The site on this target, a DUF1330 domain-containing protein from Campylobacterales, poses a mixed chemical problem. Its largely helical surface sets hydrophobic side chains among serines and charges of both signs, so an antibody Fv must cover the nonpolar patch while accommodating the polar groups around it. Nothing here is assayed: all structures and all effects on binding are computed.

Target sequence: MEKYTVVIEGTFNDNKMQSEEFAQYSKRSNANGEAHGGIVKNKFMIEGNLTQSNTPHFVILIEFPSKDAAKKAFSSEEYLSIIYLRDIIFKDVKILLPK

Starting Fv: VH: EVKLVESGGGLVQPGGSLKLSCAASGITVSSNWMSWVRQTPEKRLEWVAYIVPDSDISYYPDTVKGRFTISRDNAKNSLYLQMSSLRSEDTAMYYCARRLYPTKYNFYMDVWGAGTTVTVSS VL: DIQMTQSPSSLSASLGGKVTITCKASQDISNVLAWYQHKPGKGPRLLIQYANKLQPDIPSRFTGSGSGRDYSFSISNLEPEDIAIYYCLQRFNGLTFGGGTQLEIK

Predicted structure:
């Protein structure tokens, strides 16, 4: 099975980076990701954007054992149950499936 | 108009098998989060399966895991629930439903069928 | 898993009256709770989500309240079409319905 990397980018809502909601989301999403074999390979806090367009606050690369494992990690009942936290914390978030 | 119509219910003996069907119109089954929910004779509602859009990925609670299989046929725009090793506690009205992808604004099942009855009895 | 204890299991009230149904969660569910109406021969209908947010096309005589573990749902000015089974649903962690409440109009 070929390993598969998911690209996550997002922007925080005002004052949400140190919020209780983010702490809870981080704890539960990390546990769920690990249960599906996910490993954070890179985490970038974004300083700027050379094109002056929309700039995410962060980009995270998570490697999974397979594309199916990645899809399961983001469709499990455990993950679906924390999406309300995700929406409170982030102004924008994309979970991208590379080719 | 969105419409979900279940069929295939009936009387079956313990240990038996049954396949339920749900014909959809007004939505595309393959591109929606689809689910089966049951109502027991005691009137309890229990989720029993859901399937992820554009995939074969499916989920089940422990009460039915290993005995029930949700699937779909994109050409017929239909959802299925294959039930095996049926027990008396599986007796219920079974509903086909669409799950909305959860957001901070919604987290519910918004479209339901009228149901089909399964009775598991000796 | 989160258990939802819904009370009462049945109740009877007069036309024009008011009833209240409660759901208690086994842990804090942070208002991630919905209320459904179920009539025979039809699928359940969503009335309220996030404890107190009324759905479009649902009359304002339906209300929801509560927080933490304790939630309430009320119907005022009862009408004959309100005869149904009512359910709460939590989605804070997993997905669990309450046991249901049969409403009768006398």
């Amino acid at each position: 099975m070929e390993k598969y990397t998911v690209v996550i980018e997002g922007t925080f809502n005002d004052n949400k980076m140190q919020s209780e909601e983010f702490a809870q989301y981080s704890k539960r999403s990390n546990a769920n990701g690990e249960a599906h074999g996910g490993i954070v390979k890179n985490k970038f806090m974004i300083e700027g954007n050379l094109t002056q367009s929309n700039t995410p606050h962060f980009v995270i690369l998570i490697e999974f054992p397979s594309k199916d494992a990645a899809k399961k990690a983001f469709s499990s009942e455990e993950y679906l149950s924390i999406i309300y936290l995700r929406d409170i914390i982030f102004k924008d978030v994309k979970i991208l499936l590379p080719k | 108009e969105v419409k979900l119509v279940e069929s295939g219910g009936g009387l079956v003996q313990p240990g038996g098998s049954l396949k339920l069907s749900c014909a959809a119109s007004g939505i595309t089954v393959s591109s929606n989060w689809m689910s089966w929910v049951r109502q027991t004779p005691e009137k309890r509602l229990e989720w029993v399966a859901y399937i992820v859009p554009d995939s074969d990925i499916s989920y089940y609670p422990d009460t039915v895991k290993g005995r029930f299989t949700i699937s779909r046929d994109n050409a017929k725009n239909s959802l299925y629930l294959q039930m095996s090793s049926l027990r008396s506690e599986d007796t219920a009205m079974y509903y086909c439903a669409r799950r909305l992808y959860p957001t901070k604004y919604n987290f519910y099942m918004d479209v339901w069928g009228a149901g089909t009855t399964v009775t598991v009895s000796s | 898993d989160i258990q939802m204890t819904q009370s009462p299991s049945s109740l009877s009230a007069s036309l024009g009256g008011k009833v209240t149904i409660t759901c208690k969660a086994s842990q804090d569910i942070s208002n991630v709770l919905a209320w459904y109406q179920h009539k025979p021969g039809k699928g359940p209908r969503l009335l309220i989500q996030y404890a107190n947010k009324l759905q479009p096309d649902i009359p304002s005589r339906f209300t929801g309240s509560g927080s933490g573990r304790d939630y309430s749902f009320s119907i005022s000015n009862l009408e004959p079409e309100d005869i149904a089974i009512y359910y709460c649903l939590q989605r804070f962690n997993g997905l669990t319905f309450g046991g249901g409440t049969q409403l009768e109009i006398k």

Numbering is sequential along each chain, and antibody residues carry the prefix VH or VL. Initially, VH CDR-H1 and CDR-H2 meet the target between K71 and L80, VH R99 and VL R91 both pair with target E77, and the CDR-H3 tip and VL loops reach target I83, Y84, R86 and D87. Each mutant is made from, and compared with, the reference, meaning the best design so far.

Predicted binding after VH Y50→W is worse than that of the reference. This CDR-H2 tyrosine hydrogen-bonds to the backbone of target S75 and E77 and lies against E77 and L80. The mutant cannot be placed with confidence, but the bulkier indole, which has no hydroxyl, probably fails to reproduce those bonds.

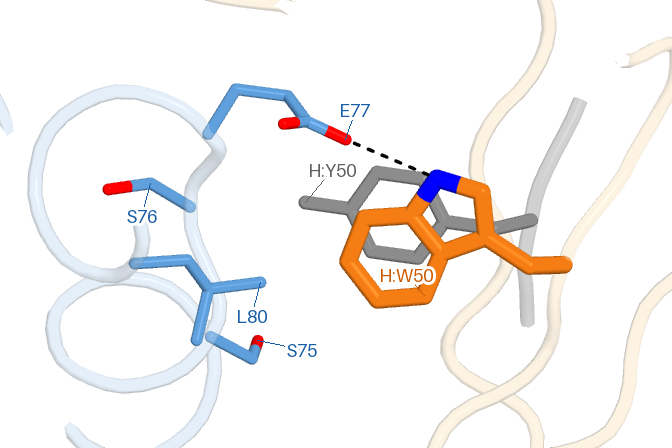
VH Y50→W near target S75, S76, E77 and L80, with the old side chain gray, the new one orange and target residues blue. Only one of the repeated predictions is pictured each time, with dashes for its possible hydrogen bonds; the text counts only contacts that most of the models share.

VH W33→H seems, by prediction, to diminish affinity. The CDR-H1 tryptophan rests on target S75 and L80. No reliable binding mode emerges for histidine, whose small, polar ring may cover the leucine poorly.

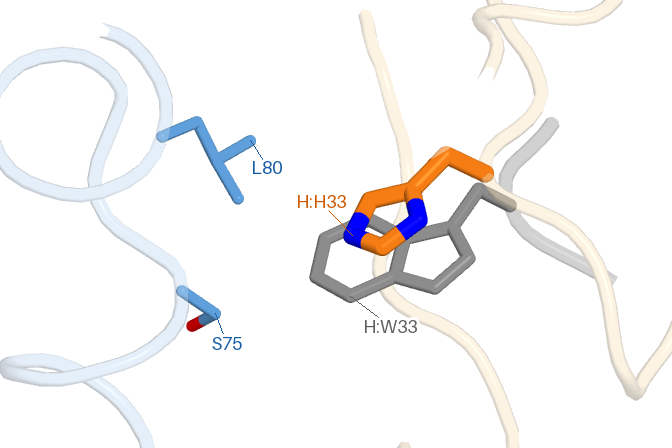
VH W33→H beside target S75 and L80.

For VH V52→E, the computed verdict is unfavorable. The CDR-H2 valine fits against target S75, and the mutant's position is uncertain. A carboxylate may be costly to desolvate here, despite nearby target K71.

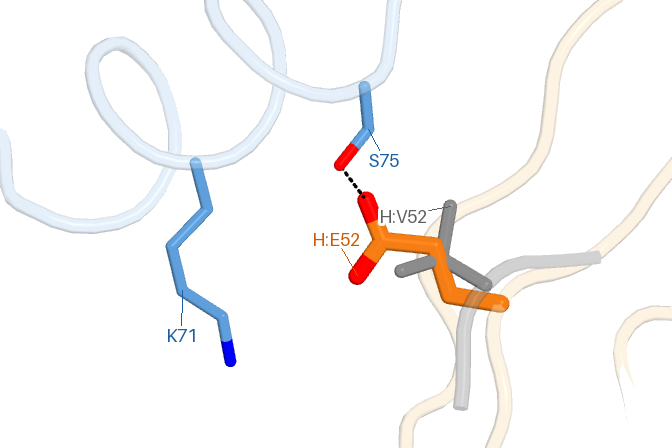
VH V52→E with target K71 and S75.

With VH T103→S, the Fv is predicted to hold the target more firmly. The CDR-H3 threonine only grazes target I83, Y84 and D87, and serine still brushes the latter two. These faint contacts do not explain the gain. VH S103 enters the reference.

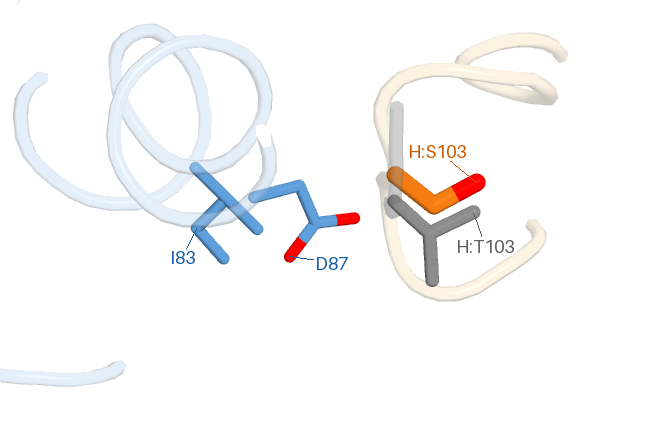
VH T103→S near target I83 and D87.

Once VH R99→T/VH S103→I/VL R91→K is introduced, the modelled interaction is severely undermined. Both arginines, in CDR-H3 and CDR-L3, form salt bridges with target E77. Threonine removes one charge, lysine reshapes the other, and isoleucine adds bulk at the edge of the site. Weaker pairing with E77 is plausible, but the mutant docks ambiguously and no substitution can be singled out.

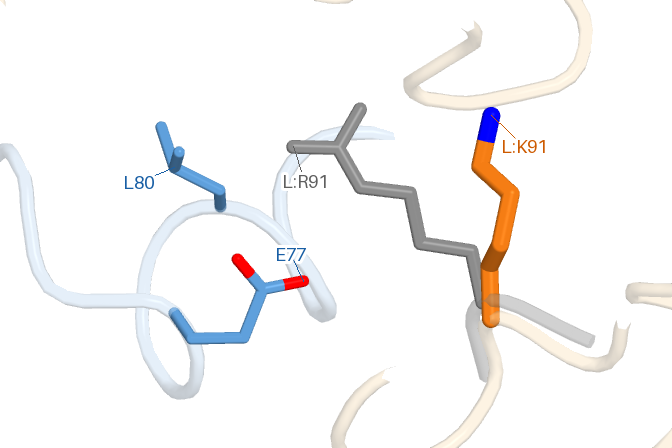
VL R91→K, laid onto the earlier design's pose, with target E77 and L80.

Binding after VH Y101→F is expected to fall below that of the reference. This CDR-H3 tyrosine leans on target I83 and hydrogen-bonds to R86. The mutant's contacts are unresolved, but as only the hydroxyl is removed, losing the bond to R86 is the likely cause.

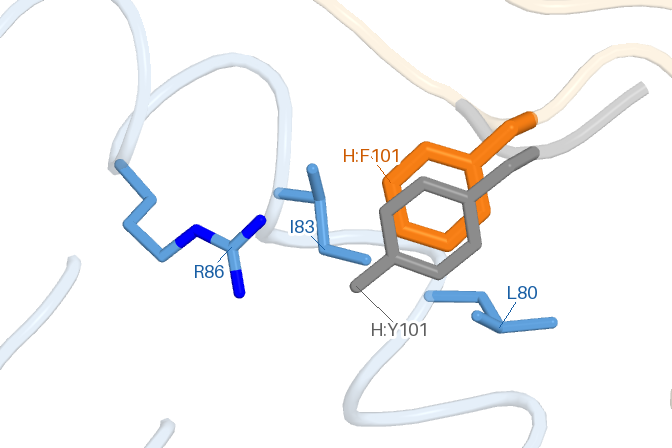
VH Y101→F among target L80, I83 and R86.

VH I57→W/VL F92→E appears to diminish predicted affinity sharply. The CDR-H2 isoleucine lies along target K71 and K72, while the CDR-L3 phenylalanine contacts Y84 and bonds to R28 through its backbone. No dependable complex is obtained. Crowding by tryptophan, replacement of a ring by a charge, or both could be responsible.

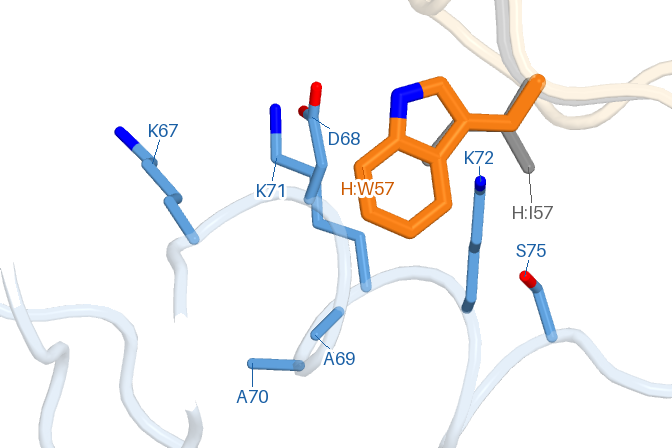
VH I57→W, laid onto the earlier design's pose, with target K67 through K72 and S75.

The modelled verdict on VH Y50→N/VH R99→Y/VL G94→S is unfavorable. Asparagine is probably too short to bond to the target backbone as VH Y50 does, and tyrosine cannot replace the salt bridge to target E77. Serine may also constrain CDR-L3 where the glycine backbone bonds to target S81. The resulting geometry is uncertain and the effects are inseparable.

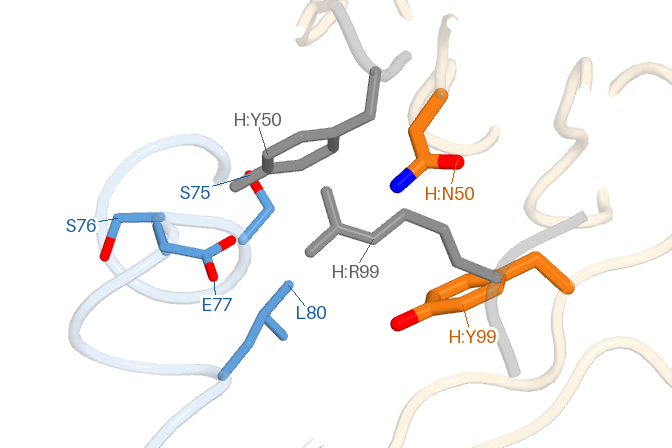
VH Y50→N/VH R99→Y near target S75, S76, E77 and L80.

With VH Y50→I, the Fv holds the target far less firmly in the prediction, and no clear arrangement is found. Isoleucine is hydrophobic enough for target L80 but offers no hydrogen bond to the S75 and E77 backbone. Together with the tryptophan and asparagine mutants, this suggests a need for a hydroxyl held at tyrosine's reach.

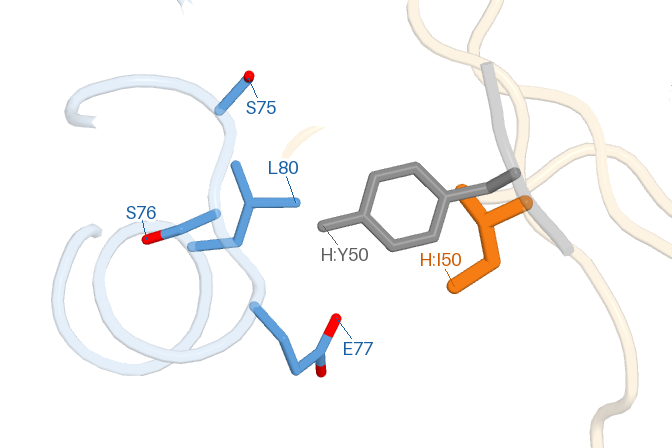
VH Y50→I with target S75, S76, E77 and L80.

Once VL R91→M is made, the computed interaction is greatly weakened. Methionine retains a long side chain but cannot form the salt bridge to target E77. Its contacts cannot be assigned, though it presumably supplies too little in exchange.

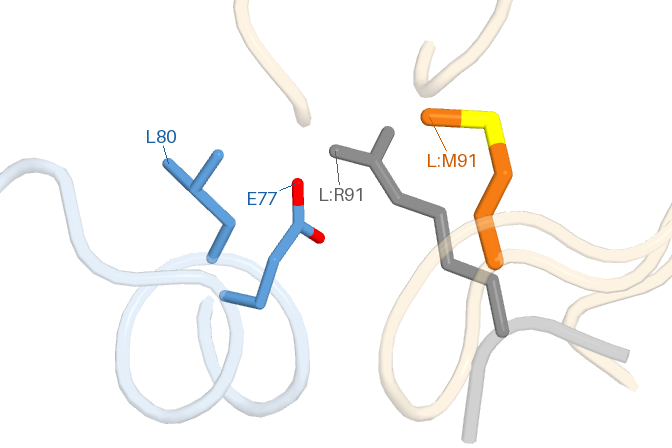
VL R91→M beside target E77 and L80.

Predicted binding after VL F92→W is on par with that of the reference. Tryptophan keeps the backbone bond to target R28 and the contact with Y84, and also reaches Q24 and L85. The added surface brings no evident benefit, and VL F92 is retained.

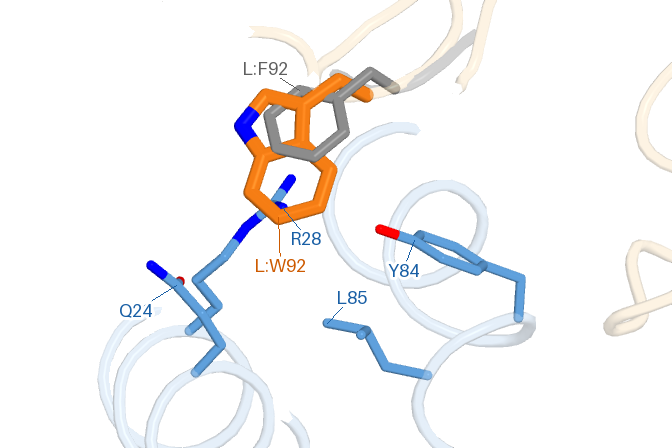
VL F92→W among target Q24, R28, Y84 and L85.

VH W33→Y is predicted to enhance affinity. Tyrosine stays on target L80 but gives up the tryptophan's contact with S75, so the contacts alone do not account for the gain. Given the histidine result, a six-membered aromatic ring may offer the best fit against the leucine. VH Y33 is carried forward.

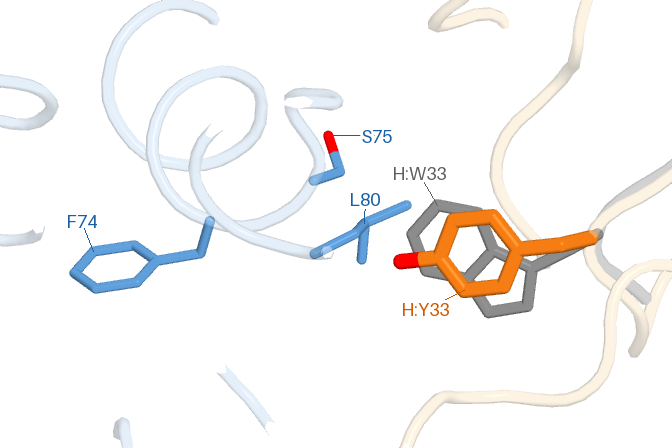
VH W33→Y near target F74, S75 and L80.

For VH Y59→F/VL Y50→R/VL N93→R, the computed verdict is favorable. In CDR-H2, phenylalanine forfeits hydrogen bonds to target S75 and the K72 and S76 backbone, yet nestles against all three residues. In CDR-L2, VL R50 makes no persistent contact, whereas the tyrosine skimmed target Y84. In CDR-L3, VL N93 rests on target R28, and the arginine replacing it gains a salt bridge to E78 while sitting near the like charge of R28. VH Y33 also picks up contact with target S75. The new ion pair may help, but its share is not isolated. All three substitutions join the reference.

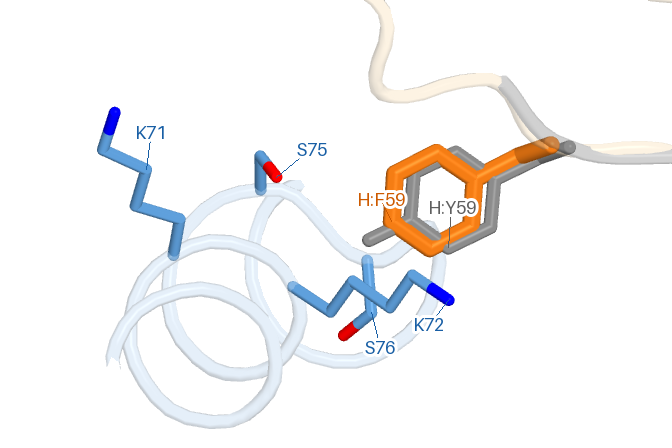
VH Y59→F with target K71, K72, S75 and S76.

With VH Y108→G/VL R91→F, the Fv is expected to grip the target far more firmly. In the current reference, VL R91 lies against target Y84 and no longer pairs with E77. Phenylalanine instead packs against target E77, L80 and S81, while glycine removes a CDR-H3 ring that only brushed L80 and S81. A backbone hydrogen bond from VL L95 to target E77 appears, and that from VL G94 to S81 is lost. Glycine may make room for a rigid ring to supply packing that methionine, tested in a different background, could not. Neither substitution is tested alone, and both are kept.

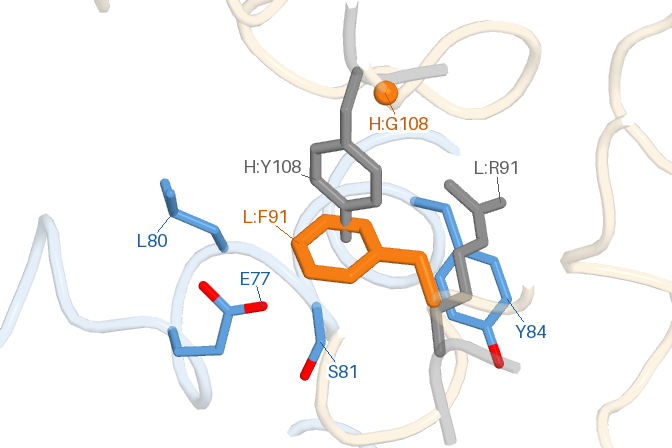
VL R91→F/VH Y108→G near target E77, L80, S81 and Y84.

Once VH F59→N/VH Y101→F is introduced, the predicted interaction is undermined. Asparagine trades packing on target K72, S75 and S76 for a hydrogen bond to the S75 backbone. VH F101 holds neither target I83 nor R86, consistent with the earlier single substitution. VH K104 gains contact with target Y84, but VH I57 leaves K72 and the VL L95 bond to E77 disappears. Either substitution may contribute, and the reference stands.

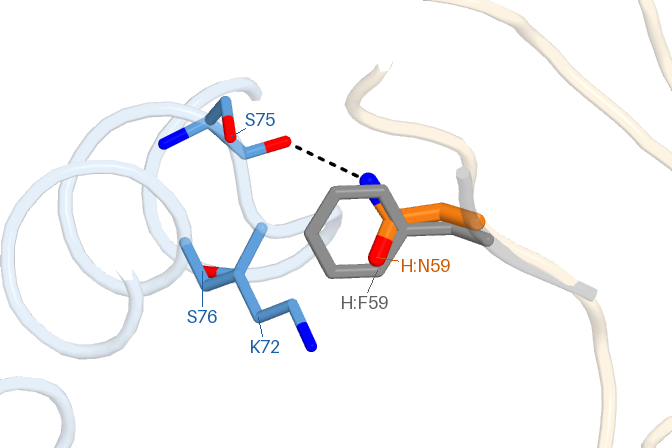
VH F59→N beside target K72, S75 and S76.

The best design carries VH W33→Y/Y59→F/T103→S/Y108→G and VL Y50→R/R91→F/N93→R. Its interface is modelled with confidence, and its predicted binding is far better than that of the starting Fv.

Final Fv: VH: EVKLVESGGGLVQPGGSLKLSCAASGITVSSNYMSWVRQTPEKRLEWVAYIVPDSDISFYPDTVKGRFTISRDNAKNSLYLQMSSLRSEDTAMYYCARRLYPSKYNFGMDVWGAGTTVTVSS VL: DIQMTQSPSSLSASLGGKVTITCKASQDISNVLAWYQHKPGKGPRLLIQRANKLQPDIPSRFTGSGSGRDYSFSISNLEPEDIAIYYCLQFFRGLTFGGGTQLEIK

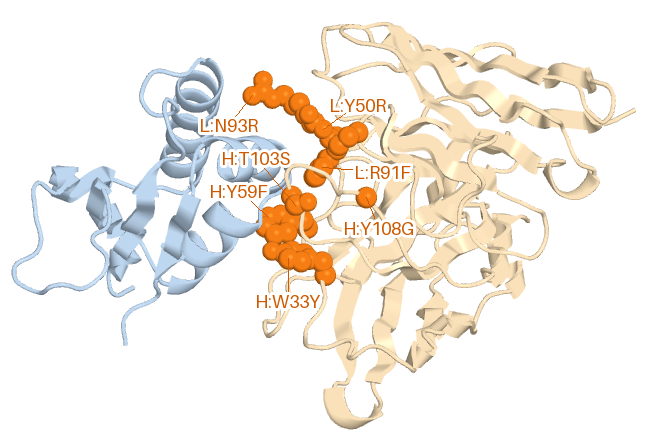
The final complex, with the target pale blue, the Fv pale orange and side chains that differ from the start as orange spheres.

The predictions favor aromatic cover around target L80, from tyrosine at VH 33 and phenylalanine at VL 91, the latter together with glycine at VH 108. They favor tyrosine at VH 50 and VH 101, whose hydroxyls can reach the target S75/E77 backbone and R86, respectively. The best design keeps VH R99 paired with target E77 and adds VL R93 opposite E78, although neither is tested alone. Nonpolar side chains at VH 52, 57 and 59 suit the target stretch from K71 to S76, serine is preferred to threonine at VH 103, and phenylalanine or tryptophan serves at VL 92. The models argue against replacing either anchoring tyrosine, and against histidine at VH 33, glutamate at VH 52, or methionine as a lone change at VL 91.